Engineer: A histidine, the middle one of three in a row along a strand, marks this site on a Staphylococcus acylphosphatase. The binder is a nanobody, numbered sequentially along its chain.

The target sequence is MKRYLISVHGRVQGVGFRYFTERLALKYHVTGTVQNVNDYVEVIAQGESENLKAFVQAVVNGASPASSVTHHHIEAMNIVPHEEKFKVLG

The starting nanobody is EVQLLESGGGLVQPGGSLRLSCAASGRTISSYVIGWFRQAPGKGREFVATIGKILGIGYYGDSVKGRFTISRDNSKNTAYLQMNSLRAEDTAVYYCAARRSPIVGDVRPSDVDYWGQGTQVTVSS

Analyst: That histidine is H72. All structures and binding outcomes here are computed, with no measured affinity behind them. The site spans a helix, including target K53, V56, Q57 and V60, and strands carrying Y4 and V69 through I74.

From the binder's CDR2, I54 and L55 rest against target Y4 and I74, with L55 also reaching V56. Binder I57 lies on V56 and Q57, the G58 backbone hydrogen-bonds to Q57, and Y59 bonds to the V69 backbone. From CDR3, P102, I103 and V104 meet target H73, H71 and H72 respectively, while V104 and D106 pair backbone to backbone with H72 and T70.

Engineer: Each variant is compared with the parent sequence, meaning the best design so far, which changes only when a variant beats it. Should I prioritize I54V/I57V when choosing binders to make?

Analyst: No, predicted binding falls. The two isoleucines cover target Y4, I74, V56 and Q57, and the variant has no reliable docking position. Valine keeps their branching but is a carbon shorter, so it may leave gaps at either position.

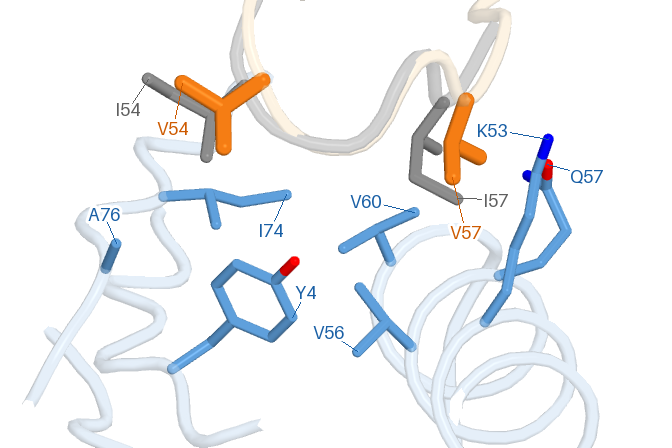
I54V/I57V overlaid on the parent pose near target Y4, V56, Q57 and I74, with old side chains gray, new ones orange and target residues blue. Dashes in these pictures mark polar contacts in a single prediction; the text follows the consensus of the predictions, so the two can differ.

Engineer: What does S101T/D106R do to target engagement?

Analyst: Probably nothing, by the predictions, so the parent sequence stays. Neither serine nor threonine at binder 101 makes lasting contact. R106 keeps the backbone bond that D106 makes with target T70, which plausibly explains why reversing the charge is tolerated.

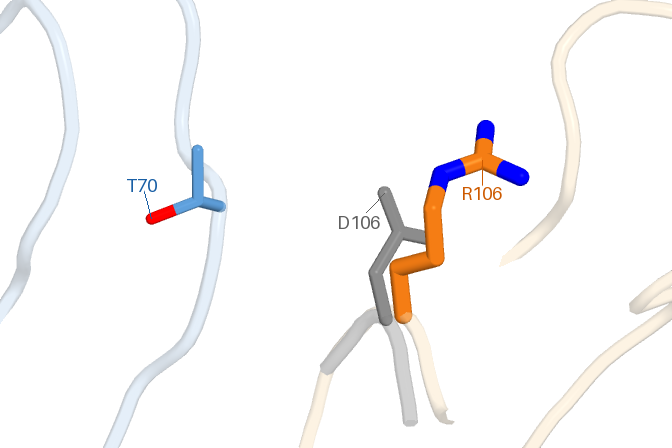
D106R beside target T70.

Engineer: Does I57S/Y59N impair binding?

Analyst: Yes, predicted binding is severely impaired, and the binder's placement becomes uncertain. Serine offers little of the nonpolar surface that I57 lays on target V56. Asparagine can hydrogen-bond, but is probably too short to reach the V69 backbone as Y59 does.

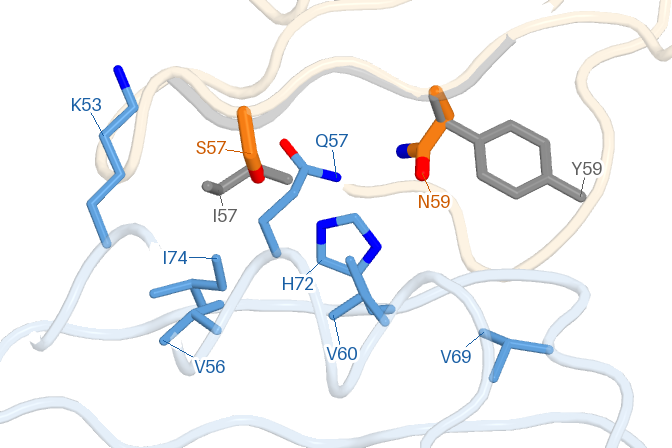
I57S/Y59N superimposed on the parent pose, with target V56, Q57 and V69.

Engineer: Does the I54S/V104L variant bind less well than the parent sequence?

Analyst: Yes, far less well in the prediction, with no dependable pose. Serine puts a small polar group where I54 covers target Y4 and I74. Leucine lacks valine's strand-favoring branch near the backbone, which could disturb the pairing with H72. Either might be responsible.

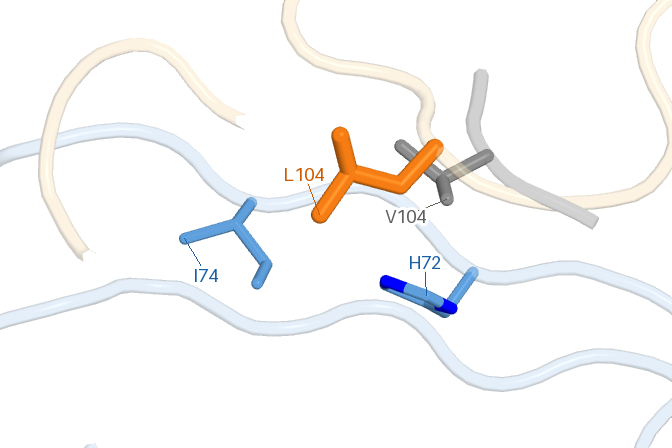
V104L next to target H72 and I74.

Engineer: Gain, loss or no change from L55Y/I103M?

Analyst: A large predicted loss. Binder L55 fits among target Y4, V56 and I74, where a rigid phenol may be too bulky. Methionine replaces the I103 contact on H71 with a more flexible chain, but without a trustworthy pose I cannot separate the effects.

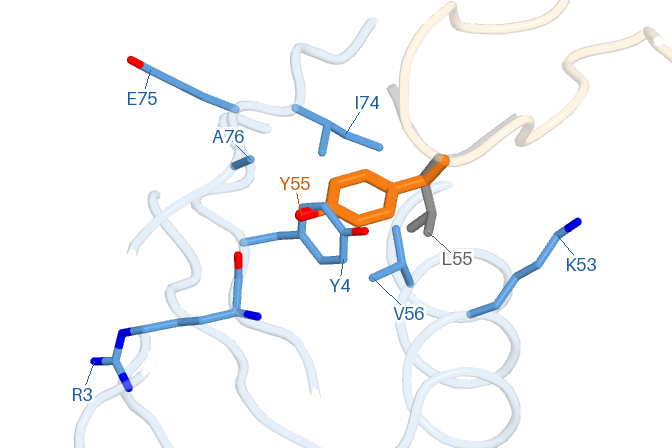
L55Y placed on the parent pose among target Y4, V56 and I74.

Engineer: Is I103E/D106Y an improvement or a regression?

Analyst: Neither; it is predicted to perform on par and is not carried forward. E103 still lies against target H71, so that contact does not require a hydrophobic residue. Y106 only grazes T70, without the backbone bond of D106, which suggests that bond is dispensable or its loss is offset.

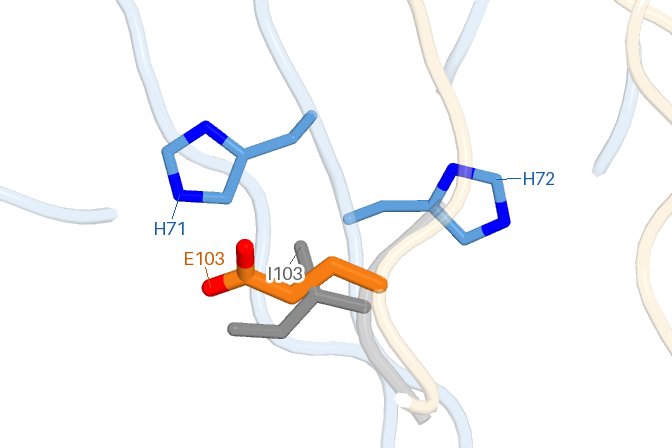
I103E alongside target H71 and H72.

Engineer: Should I57R/V104G be high on my list to make?

Analyst: No, expected binding drops sharply, and no convincing arrangement emerges. Arginine brings charge to the spot where I57 covers target V56, close to K53. Glycine removes the V104 side chain from H72 and may loosen the backbone that bonds to it.

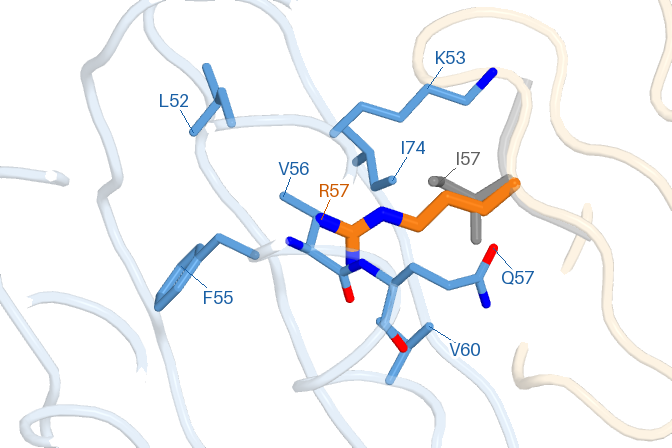
I57R overlaid on the parent pose near target K53, V56 and Q57.

Engineer: What consequence do you predict for L55R/V104R?

Analyst: Probably much weaker engagement, with the docking unresolved. Binder L55 and V104 are compact nonpolar residues, one on target Y4, V56 and I74, the other on H72. Long, charged arginines would likely be costly to bury in either place.

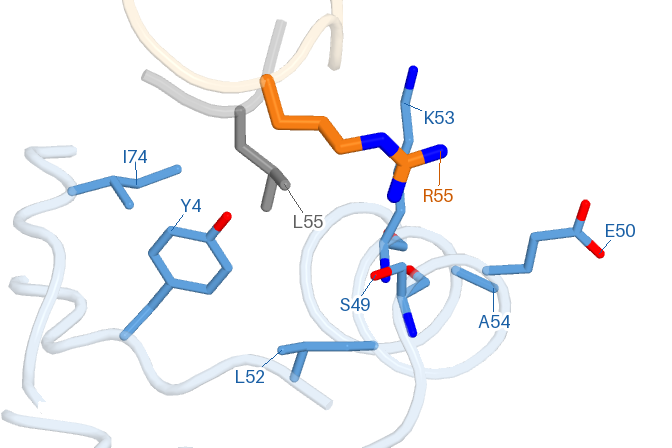
L55R set on the parent pose, with target Y4, K53 and I74.

Engineer: Is binding impaired by L55G/I103M?

Analyst: Yes, heavily, according to the prediction, and the pose is doubtful. Glycine removes the entire side chain that bridges target Y4, V56 and I74. Since glutamate is tolerated at binder 103, against H71, I suspect L55G more, though I103M is present in both losing variants at 55 so far.

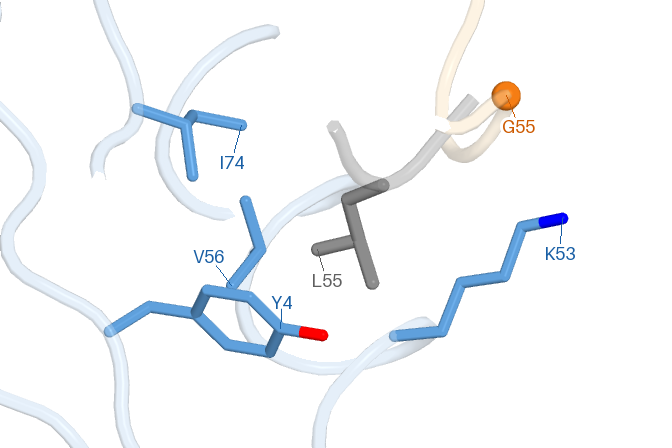
L55G superimposed on the parent pose beside target Y4, V56 and I74.

Engineer: Does I54V/G105P bind less well than the parent sequence?

Analyst: Yes, it is modelled to bind much less well and has no settled position. Valine again trims the contact with target Y4 and I74. Binder G105 only brushes T70 and H71, but lies between two backbone-bonded residues, so a rigid proline could distort their alignment.

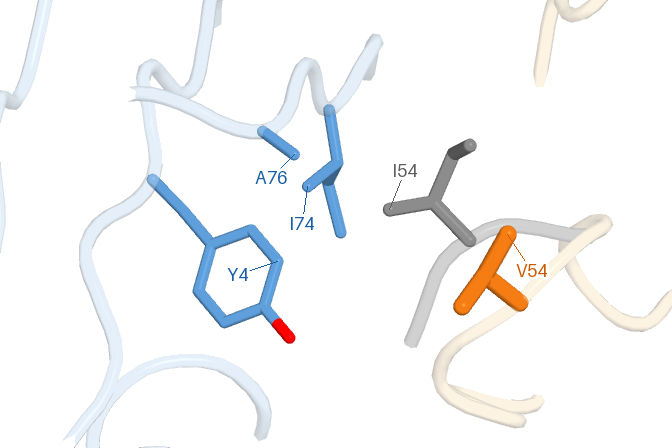
I54V laid over the parent pose near target Y4 and I74.

Engineer: Is I57L/G105A a gain, a loss or no change?

Analyst: A predicted loss, again without a credible pose. Leucine matches isoleucine in size but presents a different shape to target V56 and Q57. Alanine adds a methyl near T70 and H71, where the loop may need glycine's freedom. Both substitutions are conservative, which hints that at least one position is exacting.

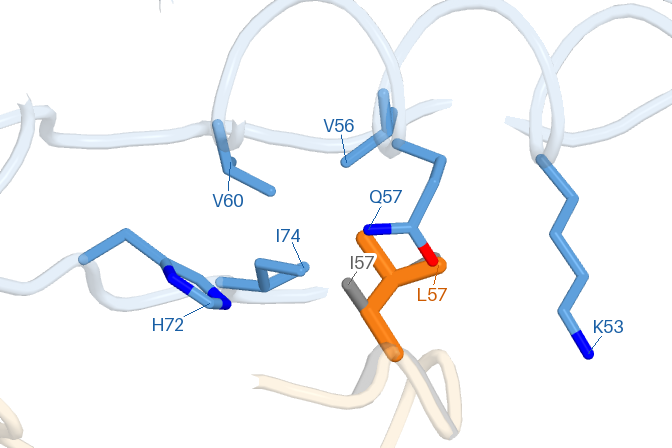
I57L overlaid on the parent pose, with target V56, Q57 and V60.

Engineer: Would you call I57G/G58D an improvement or a regression?

Analyst: A regression in predicted binding, with the interface poorly defined. Glycine gives up the I57 packing on target V56 and Q57. Aspartate adds charge where the G58 backbone bonds to Q57, although the lost packing alone might account for the decline.

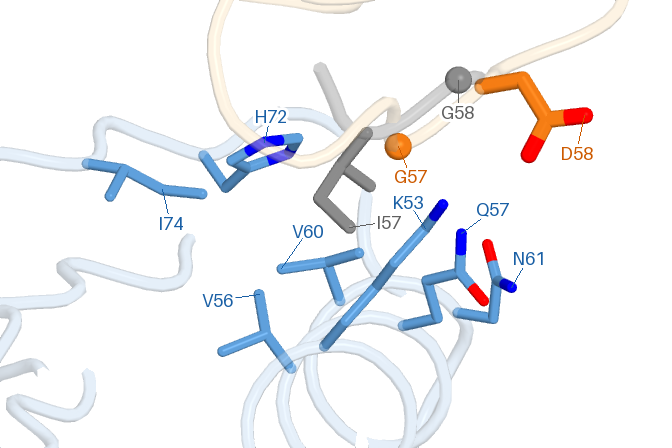
I57G/G58D near target V56, Q57, V60 and N61.

Engineer: Does P102R/V104M deserve priority?

Analyst: No, computed binding falls, and the placement is unreliable. Binder P102 stiffens CDR3 while touching target H73, and V104 sits against H72. Two long, flexible replacements may leave the loop less ready to pair with that strand.

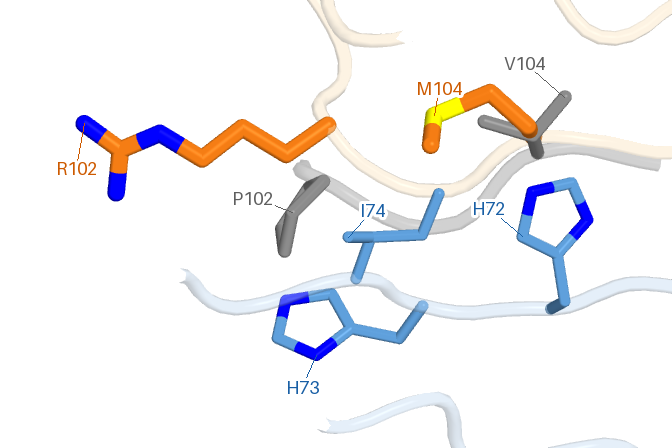
P102R/V104M beside target H72, H73 and I74.

Engineer: How should L55I/G105A affect engagement?

Analyst: It is predicted to be far weaker, with no clear binding geometry. Isoleucine branches earlier than leucine and may fit poorly among target Y4, V56 and I74. Alanine again replaces the glycine near T70 and H71, so I cannot attribute the drop to shape at 55 alone.

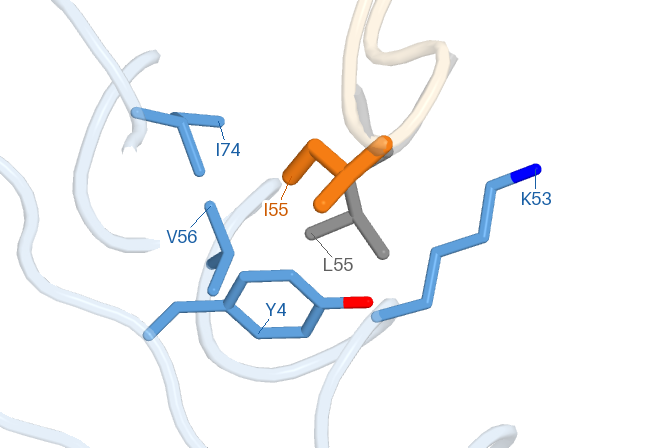
L55I placed on the parent pose among target Y4, V56 and I74.

Engineer: Does Y59T/G105Y harm binding?

Analyst: Yes, predicted binding suffers greatly, and the pose cannot be trusted. Threonine keeps a hydroxyl but lacks the reach of Y59 toward the target V69 backbone. Tyrosine at 105 puts a large ring where glycine just skims T70 and H71, possibly crowding the strand.

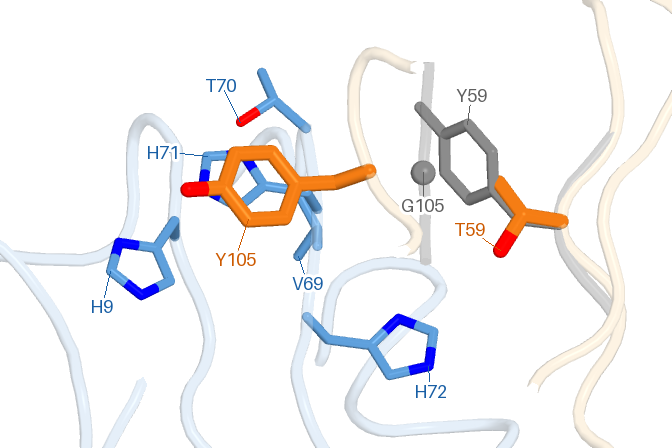
Y59T/G105Y superimposed on the parent pose, with target V69, T70 and H71.

Engineer: Does the G58T/R99L variant bind less well than the parent sequence?

Analyst: No, it is predicted to bind far better, and it becomes the parent sequence. T58 keeps glycine's backbone bond to target Q57 and adds another hydrogen bond to that residue. Its neighbors change too: binder I57 gains contact with H72, and Y59 trades its V69 backbone bond for packing against V60 and H71.

That suggests CDR2 seats more snugly. Neither arginine nor leucine at binder 99 touches the target consistently, but R99L could help by reshaping CDR3, so the credit belongs to the pair.

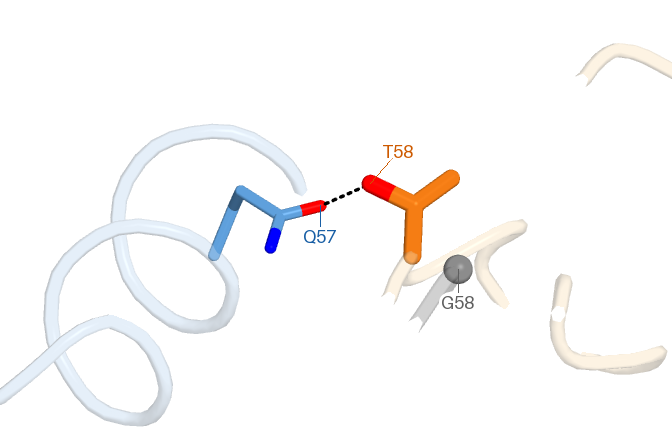
G58T beside target Q57.

Engineer: Gain, loss or no change from T28P/D106R?

Analyst: A predicted gain, making this the parent sequence, with G58T/R99L retained. Binder 28, in CDR1, has no persistent target contact before or after, and R106 preserves the backbone bond to T70. The contacts don't explain the gain. Proline might stiffen CDR1, and the earlier variant containing D106R shows no change, but neither substitution is isolated.

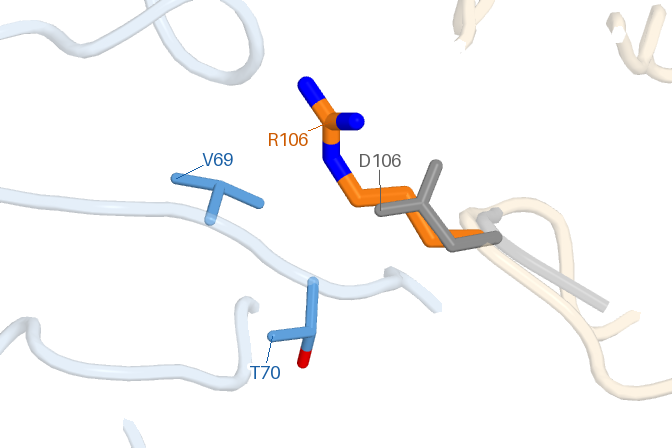
D106R near target V69 and T70.

Engineer: Is L55F/G105Q an improvement or a regression over that parent sequence?

Analyst: A large predicted regression, leaving no well-supported pose. Phenylalanine is nonpolar, but its ring may not fit where leucine meets target Y4, V56 and I74. Glutamine adds bulk at the glycine beside T70 and H71. Neither substitution is kept.

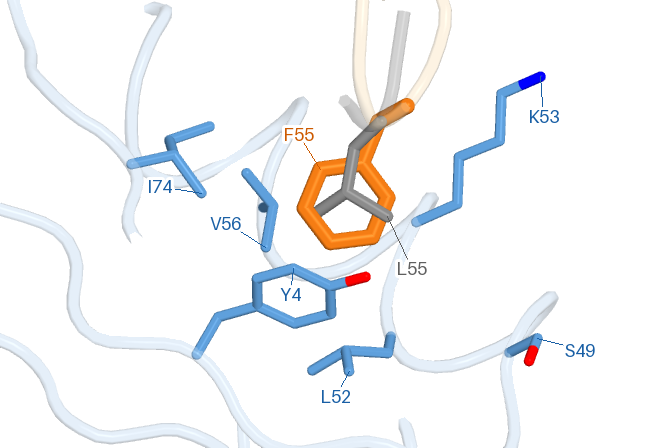
L55F with target Y4, K53, V56 and I74.

Engineer: Which design comes out best overall?

Analyst: The one carrying T28P/G58T/R99L/D106R, predicted to bind far better than the start and with a confidently modelled interface.

Its sequence is EVQLLESGGGLVQPGGSLRLSCAASGRPISSYVIGWFRQAPGKGREFVATIGKILGITYYGDSVKGRFTISRDNSKNTAYLQMNSLRAEDTAVYYCAALRSPIVGRVRPSDVDYWGQGTQVTVSS

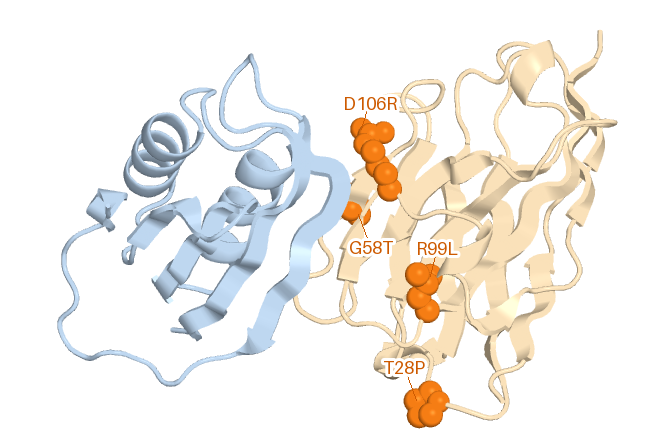
The final complex, with the target pale blue, the binder pale orange and side chains that differ from the start as orange spheres.

Engineer: So what does this target want from a binder?

Analyst: The predictions favor branched, nonpolar side chains in CDR2. Binder I54 and L55 cover target Y4 and I74, with L55 also on V56, while I57 reaches K53, V56, Q57, V60 and H72 in the best design. Beside them, threonine at 58 supplies hydrogen bonding to Q57. Tyrosine at 59 lays its ring against V60, V69, H71 and H72 and hydrogen-bonds to H72.

In CDR3, they favor a backbone that pairs with the target strand, with P102 on H73, V104 on H72 and glycine at 105. Positions 103 and 106 appear more permissive, even of charge changes. P28 and L99 are worth keeping as parts of the improving pairs, despite lacking steady contacts.

Avoid shrinking or charging the nonpolar CDR2 residues, putting a ring at 55, shortening Y59, or replacing V104 or G105. Every variant altering 54, 55, 57, 59, 102, 104 or 105 loses predicted binding, even with similar side chains, though each carries two substitutions, so the case against any single one remains an inference.